What suits the surface of a cyanobacterial oxidoreductase

The surface covered by this binder was a broad, largely hydrophobic stretch of an SDR family NAD(P)-dependent oxidoreductase from Cyanophyceae. It took in the edge of a strand, the loop following it, and helices on either side. The binder was a 94-residue miniprotein, and a script chose swaps to try on the best design so far, the current lead. All structures and outcomes here were predicted by a model, and none was verified by experiment.

Target sequence: MKKVIVITGISRGLGRAMTDEFIRLGHTIIGCACSASAVEKLTNQYGNSHQFTCVNVADEKSVREWAAKTLGNYSTPDLLINNAAIINQPRSVWEVNSEEFSQLIDINIKGVANVMRHFLPLLETYDYLENS

Starting binder: GFNIFDSKDFLEFQQKFIDMGFDENISEEERYEYFRAAGTMIFKGMPKEVLEELIKKLKEAKEKIKPDSFQDKIIKKVLEFNIKQYEKLLKKMN

Modelled complex:
């Protein structure tokens, strides 16, 4: 059965592999990546049956706008895969300064929080953000 | 056949990703990707007991990660945060 799957971090690695496989299985992908060129390549490859958007998940406003666009264009998502992270450098620990460490934390944590805040309500399963 | 939206298949899929996170035959960067993906999946209509089992598996995996590198420290913090997000979701199911 065709489903709508939201995946963050789709340009390469595991996120790209999951995107390719779910499309092969007949699902609709709503995906994002930080690289405009990667998004363009994916859009050219798979056409307009899917939505590929250039989004930095650490930017809450960009995630909010992306979620609004998705709701306007597609039915509610069936699966959320919150895969995005800063592309880690193949570097030893002594080459990662405190600013780089902070940036890695920001993307990996802020990105998850932003995507949960704006996409989880679209699954219509639970009101993740109303209860405190 | 395999169906990611079936509770048993979903949990098996997640366990395979956790197992890949500990696979010494692949790079640290690849292991990190698997741990991150394993901790971030939510499907519409997920049963409460599936979410409870997922939280349990992630907590066990997190405790097994040794903090030997920056990447290990980062992934432990990401898993901690993801577990907290799942726990918040679980509370709303009650």
């Amino acid at each position: 059965m065709k489903k709508v799957i939201v995946i963050t971090g789709i340009s390469r690695g595991l996120g790209r592999a999951m995107t390719d496989e779910f499309i092969r299985l007949g699902h609709t992908i709503i995906g994002c990546a930080c690289s405009a060129s990667a998004v363009e390549k994916l859009t050219n490859q798979y056409g307009n049956s899917h939505q590929f958007t250039c989004v930095n998940v650490a930017d809450e406003k960009s995630v909010r706008e992306w979620a609004a666009k998705t709701l306007g264009n597609y039915s509610t998502p069936d699966l959320l895969i919150n895969n995005a992270a800063i592309i880690n450098q193949p570097r030893s620990v002594w080459e990662v300064n405190s600013e780089e460490f902070s940036q890695l934390i920001d993307i990996n944590i802020k990105g998850v929080a932003n995507v949960m805040r704006h996409f989880l309500p679209l699954l219509e399963t639970y009101d993740y953000l109303e209860n405190s | 056949g395999f169906n990611i939206f079936d509770s048993k298949d979903f949990l098996e899929f997640q366990q395979k990703f956790i197992d890949m996170g500990f696979d010494e035959n692949i790079s640290e960067e690849e292991r990190y990707e698997y741990f991150r993906a394993a901790g971030t999946m939510i499907f519409k209509g997920m049963p409460k007991e599936v979410l409870e089992e997922l939280i349990k598996k992630l907590k066990e995996a997190k405790e097994k990660i040794k903090p030997d590198s920056f990447q290990d420290k980062i992934i432990k913090k990401v898993l901690e945060f993801n577990i907290k997000q799942y726990e918040k979701l679980l509370k709303k199911m009650n």

At the start, the binder's short strand, M41 to F43, paired with the target strand around L80. Its second helix lay against target L14 and A85, while its last helix ran along the target helix bearing F101, I109 and V112.

For binding to the target, V78F was predicted to be neutral. In the binder's last helix, V78 had only grazed target N108, whereas the larger phenylalanine rested against V112. Elsewhere, target M116 traded contact with binder I42 for contact with Q85. The extra hydrophobic surface brought no clear benefit, and the starting design remained the current lead.

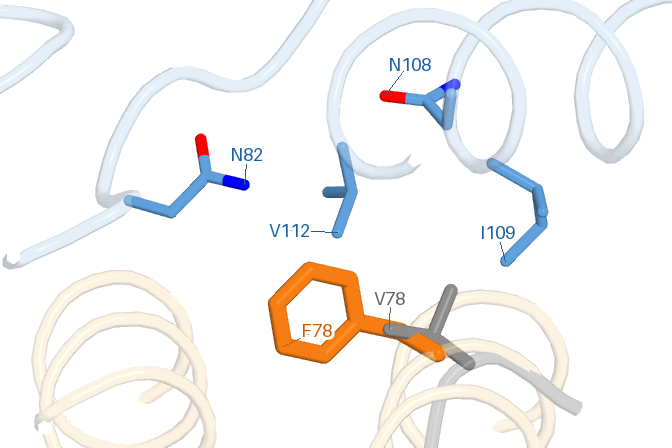
V78F near target N108 and V112, with the old side chain in gray, the new one in orange and target residues in blue. These views use one predicted model apiece and draw its polar contacts as dashes; a bond that most other predictions lack is treated as absent in the text.

Against the current lead, N82Y came out equivalent in predicted binding. Binder N82, a turn further along that helix, had hardly reached target V112. Tyrosine lay against V112 and M116 and hydrogen-bonded to the target's own N82. Binder I42 and L89 lost contacts, however, which may have offset the gain. The swap was not kept.

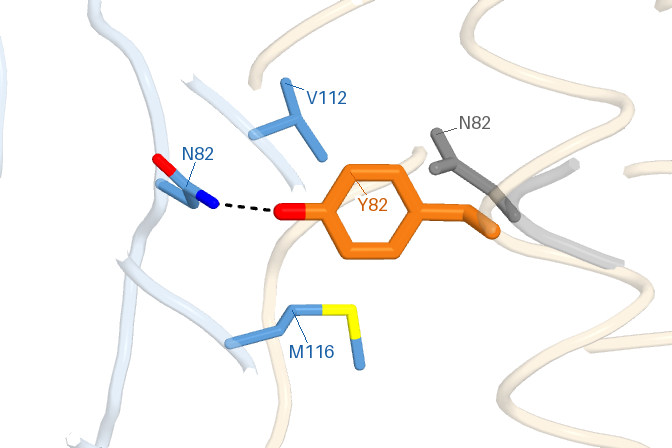
N82Y with target N82, V112 and M116.

With Y34I/F81W, the modelled binder held the target far less firmly. In the second helix, Y34 had leaned on target L14, which isoleucine scarcely reached. In the last helix, tryptophan kept phenylalanine's contacts with target I109 and V112 but lost A113. A side chain too short at one site or too bulky at the other could explain the drop, and both swaps were discarded.

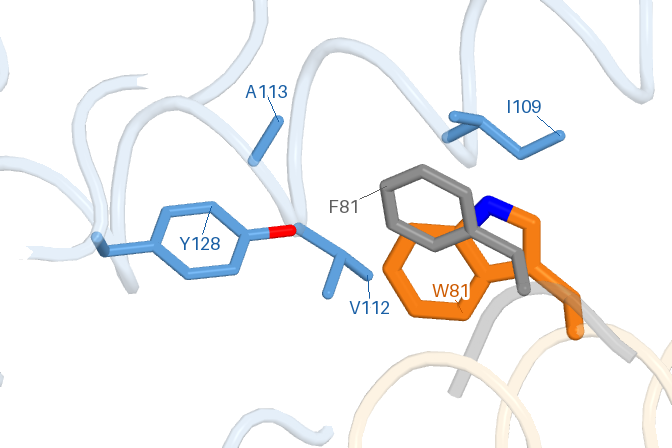
F81W with target I109, V112, A113 and Y128.

Given Y32F, the binder was expected to bind no differently. Y32, in the second helix, had made no lasting contact with the target. Without the hydroxyl, the ring settled against A85 and I87 in the target loop. That was a reasonable hydrophobic match, but it did not improve the prediction, so tyrosine stayed.

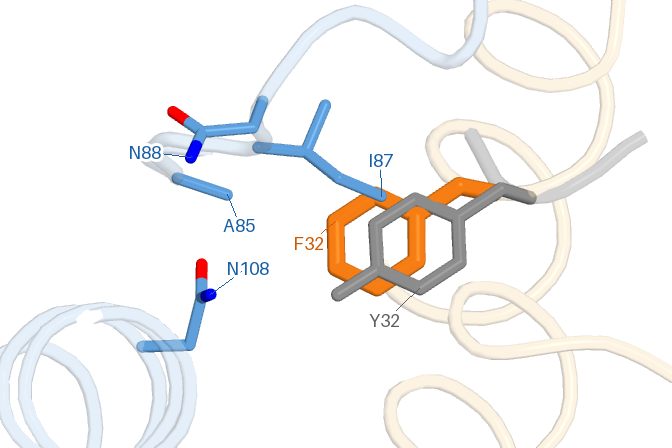
Y32F with target A85, I87, N88 and N108.

R36Q/F81Y made no change to predicted binding. Binder R36, in the second helix, had touched target A85; glutamine also reached N83 and hydrogen-bonded to the A84 backbone. Tyrosine at 81 kept target I109 but gave up V112 and A113, perhaps because its hydroxyl suited that nonpolar patch poorly. A gain and a loss may have cancelled, and neither swap was retained.

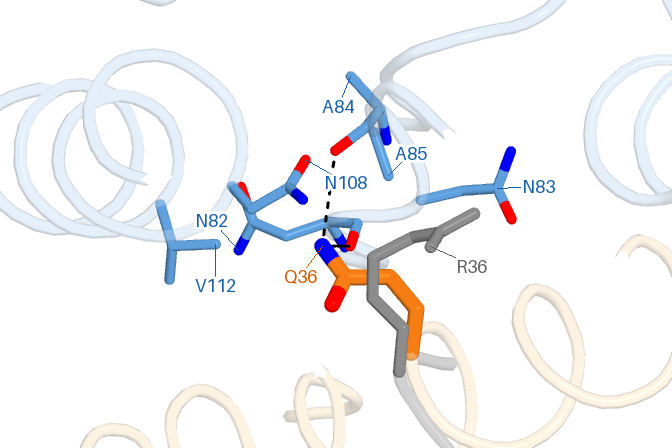
R36Q with target N82, N83, A84, A85, N108 and V112.

M41K was strongly detrimental to predicted binding. Methionine, on the binder's strand, had rested against target I81. With lysine, the model could not place the binder reliably, so there were no new contacts to interpret. Putting a charge against a hydrophobic strand was a plausible cause, and methionine stayed.

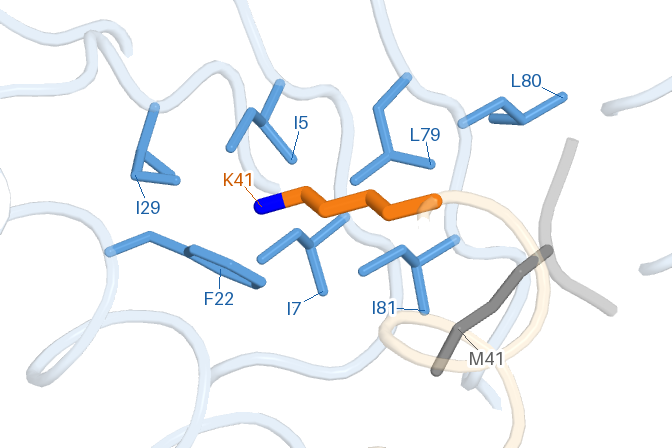
M41K laid onto the earlier design's pose, with target I5, F22, L79 and I81 among the residues drawn.

Compared with the current lead, F81I was predicted to bind more strongly. Phenylalanine had pressed on target I109, V112 and A113, while isoleucine only brushed I109 and V112. The binder shifted, bringing E28 of its second helix onto target P90, and E29 and Y32 onto I87, although M41, I42 and I74 lost contacts. The smaller side chain may have allowed a better overall fit than the aromatic rings tried here. This design became the current lead.

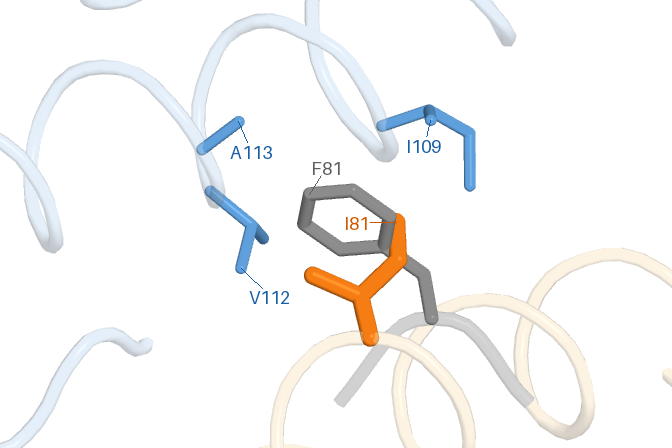
F81I with target I109, V112 and A113.

With F5I/Q71L, the binder's computed hold on the target weakened. F5, in the loop near the binder's N terminus, had nestled among target K3, I5, H27, D78 and L79; isoleucine managed only a backbone hydrogen bond to K3. In the last helix, Q71 exchanged a hydrogen bond to target N88 for leucine's contact with I87. Either loss could have mattered, and the pair was dropped.

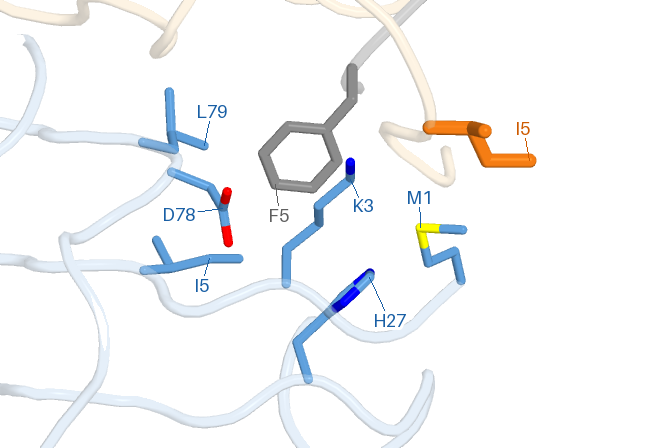
F5I with target M1, K3, I5, H27, D78 and L79.

Given I42F, the binder was predicted to bind worse. This strand residue kept its backbone hydrogen bond to target L80 and its contact with L120, but the ring touched L123 in place of L80. Binder E28, E29 and Y32 also came away from the target loop. The added bulk may have disturbed the binder's seating, so isoleucine stayed.

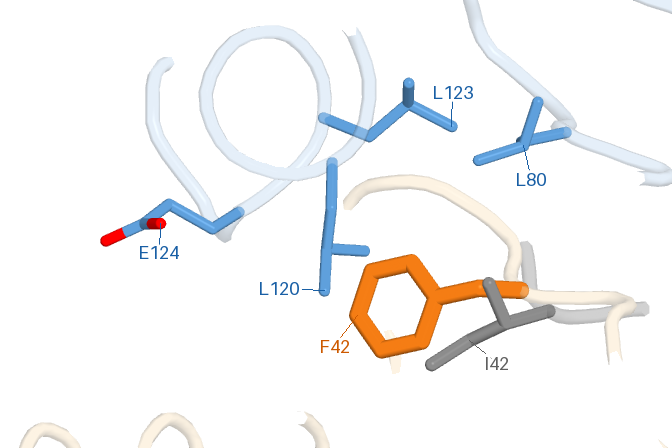
I42F with target L80, L120, L123 and E124.

R36P/Q85Y gave a worse binder in the model. In the current lead, R36 touched target N83, A85 and N108 and hydrogen-bonded to the backbones of A84 and N108. Proline, which also tends to distort helices, kept only A85. In the last helix, tyrosine added target L120 to glutamine's contact with M116. Binder E29 lost its salt bridge to target R12 as well. Proline was the likelier culprit, though it was not tested alone, and neither swap was kept.

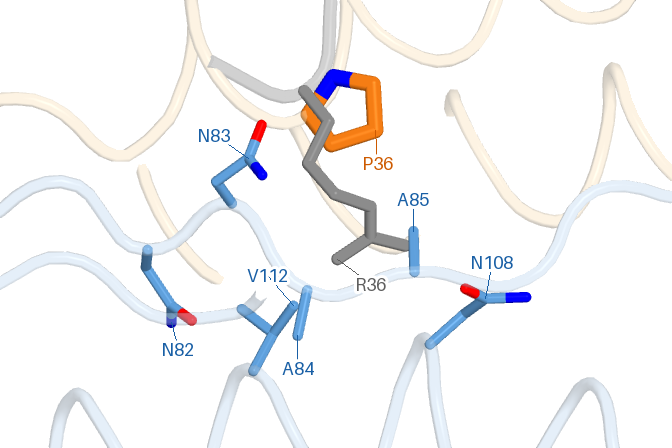
R36P with target N82, N83, A84, A85, N108 and V112.

As far as predicted binding went, S69T was neutral. Serine, in the loop before the binder's last helix, had only skimmed target P90 and R91, and threonine made no persistent contact. There was apparently little to lose in this conservative swap, and the current lead stood.

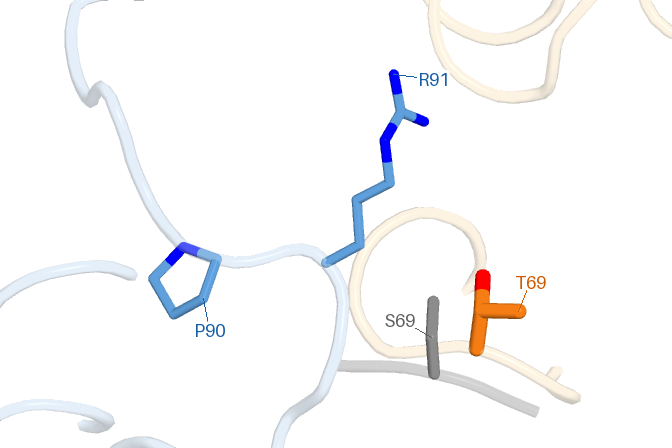
S69T with target P90 and R91.

Next to the current lead, E33Y/A37L was weaker in predicted binding. Both swaps lay in the second helix. Tyrosine kept glutamate's contact with target L14 and reached I87 and N83, but gave up the salt bridge to R12. Leucine touched target L14 and N83 where alanine had touched M18. Binder F17 lost both L14 and M18, suggesting that the larger residues crowded out existing contacts. Both were set aside.

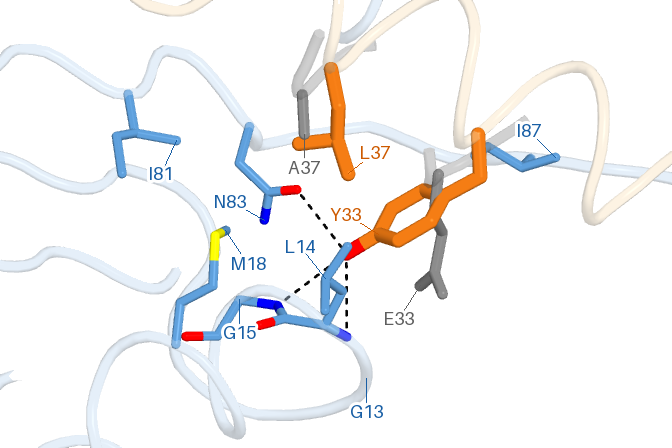
E33Y/A37L with target L14, M18, N83 and I87 among the residues drawn.

With I42S, the binder was predicted to hold the target less firmly. Serine preserved the backbone hydrogen bond to target L80 but lost the side-chain contacts with L80 and L120. Together with I42F, this suggested that strand pairing was not enough: the site favored a medium-sized hydrophobic side chain. Isoleucine again stayed.

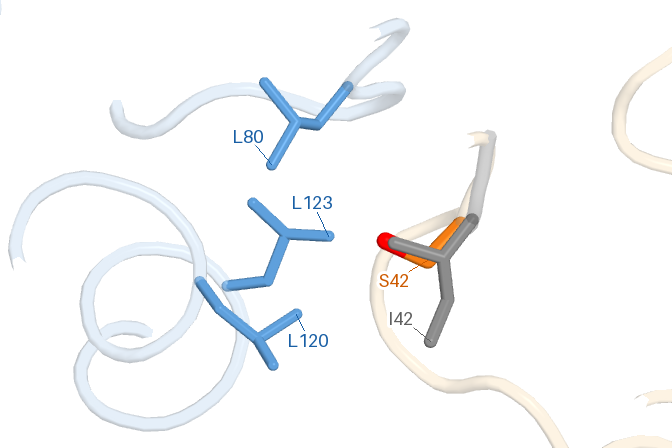
I42S with target L80, L120 and L123.

Given E28Y, the binder was expected to bind better. Glutamate, early in the second helix, had touched target P90, and tyrosine covered both P90 and I87. An aromatic ring plausibly suited these nonpolar loop residues better than a carboxylate. Binder Y32 gained a hydrogen bond to target N108 and S69 met R91, while E33 lost its salt bridge to R12. E28Y joined the current lead.

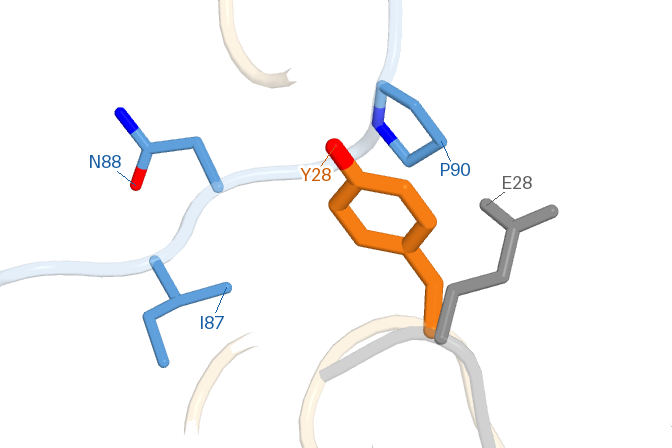
E28Y with target I87, N88 and P90.

Y32H/I74R produced a far worse binder by prediction. Y32 had rested on target I87 and hydrogen-bonded to N108, but histidine made only glancing contact with I87. In the last helix, I74 had sat against target N108 and I109; arginine left them and merely brushed I86, I87, N88 and F101. A long, charged side chain may have fitted this site poorly, although the histidine could have contributed too. The pair was discarded.

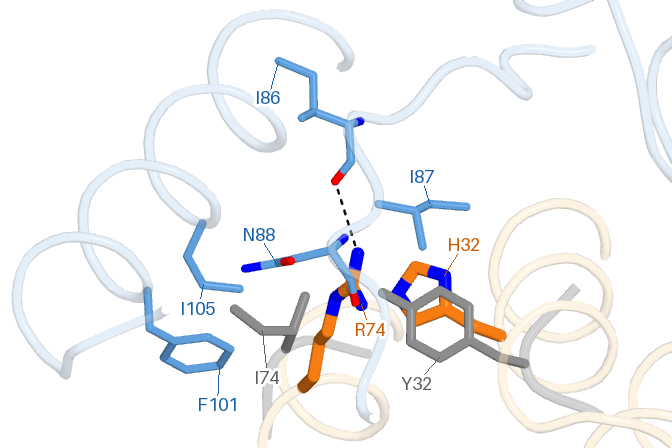
Y32H/I74R with the old binder laid onto the new pose, beside target I86, I87, N88, F101 and I105.

For binding, R36V/T40G was computed to be beneficial. In the second helix, valine kept contact with target N83 and A85 but surrendered arginine's hydrogen bonds to the N82, A84 and N108 backbones. Glycine kept the main-chain hydrogen bond to target N82 while losing threonine's side-chain contacts. Binder Y32 gained contacts with target A85 and N108, and E33 regained its salt bridge to R12. The local losses did not explain the improvement, though smaller residues may have eased crowding. Both swaps entered the current lead.

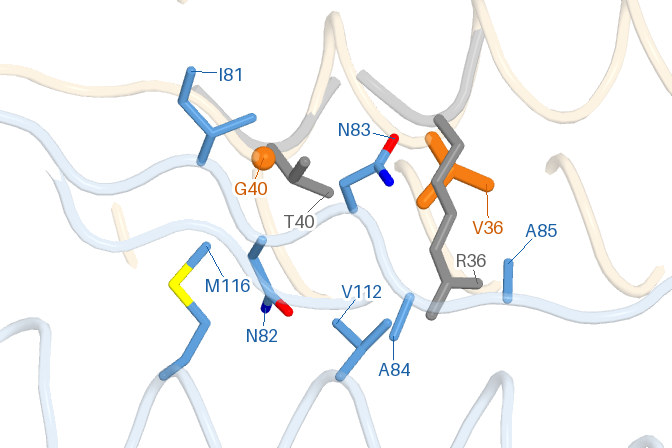
R36V/T40G with target N82, N83, A84 and A85 among the residues drawn.

Set against the current lead, I75L/V78R was stronger in predicted binding. Both swaps lay in the last helix, where position 75 made no sustained target contact before or after. V78 had touched target N108 and V112. Arginine kept V112 and hydrogen-bonded to the backbones of N82, A84 and N108, the very partners that R36 had vacated. It could donate hydrogen bonds to backbone carbonyls, as phenylalanine at this position could not. That made V78R the likelier contributor, though it was not isolated, and both swaps were kept.

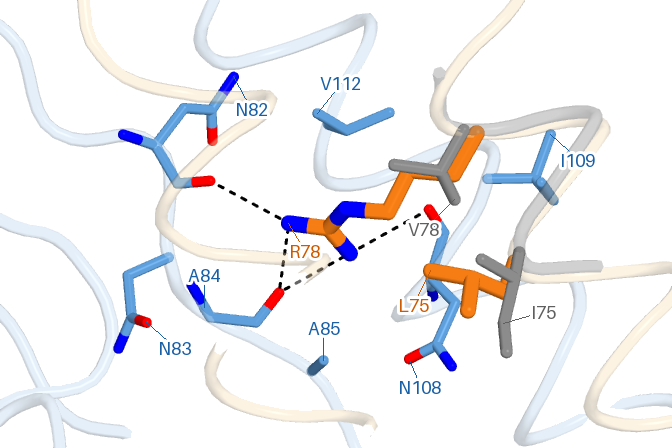
I75L/V78R with target N82, A84, N108 and V112 among the residues drawn.

That design was the best overall, carrying E28Y/R36V/T40G/I75L/V78R/F81I. It was predicted to bind far better than the starting design, with a confidently modelled interface.

Final binder: GFNIFDSKDFLEFQQKFIDMGFDENISYEERYEYFVAAGGMIFKGMPKEVLEELIKKLKEAKEKIKPDSFQDKILKKRLEINIKQYEKLLKKMN

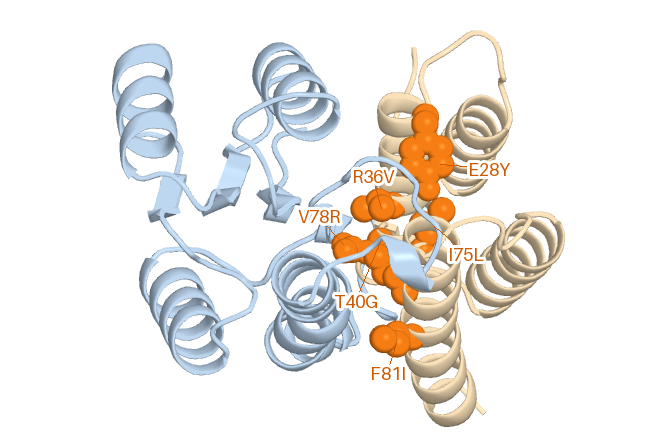
The whole final complex, with the target in pale blue, the binder in pale orange and side chains that differ from the start as orange spheres.

The predictions favored a binder that paired with the target's exposed strand and surrounded it with well-sized hydrophobic residues: methionine at binder position 41 against target I81, and isoleucine at 42 against L80 and L120. The best design also kept binder F5 near target I5 and L79, F17 and Y34 on L14, F70 on F101, and I74 on I109, though none of these was tested alone.

At the target loop, the predictions favored an aromatic at binder position 28 over I87 and P90, tolerated tyrosine or phenylalanine at 32, and preferred small residues at 36 and 40 as a pair. Polar partners belonged where the target offered a match, with binder E33 facing R12 and R78 reaching the backbone around N82, A84 and N108. Against target I109 and V112, isoleucine suited position 81 better than phenylalanine.

The clearest things to avoid were lysine at binder position 41 and either a ring or a small polar residue at 42. Proline at 36, arginine at 74, tryptophan at 81 and added bulk at 33 and 37 were suspect, but appeared only in paired swaps. On this surface, predicted binding seemed to depend more on how the whole binder sat than on how much any one side chain touched.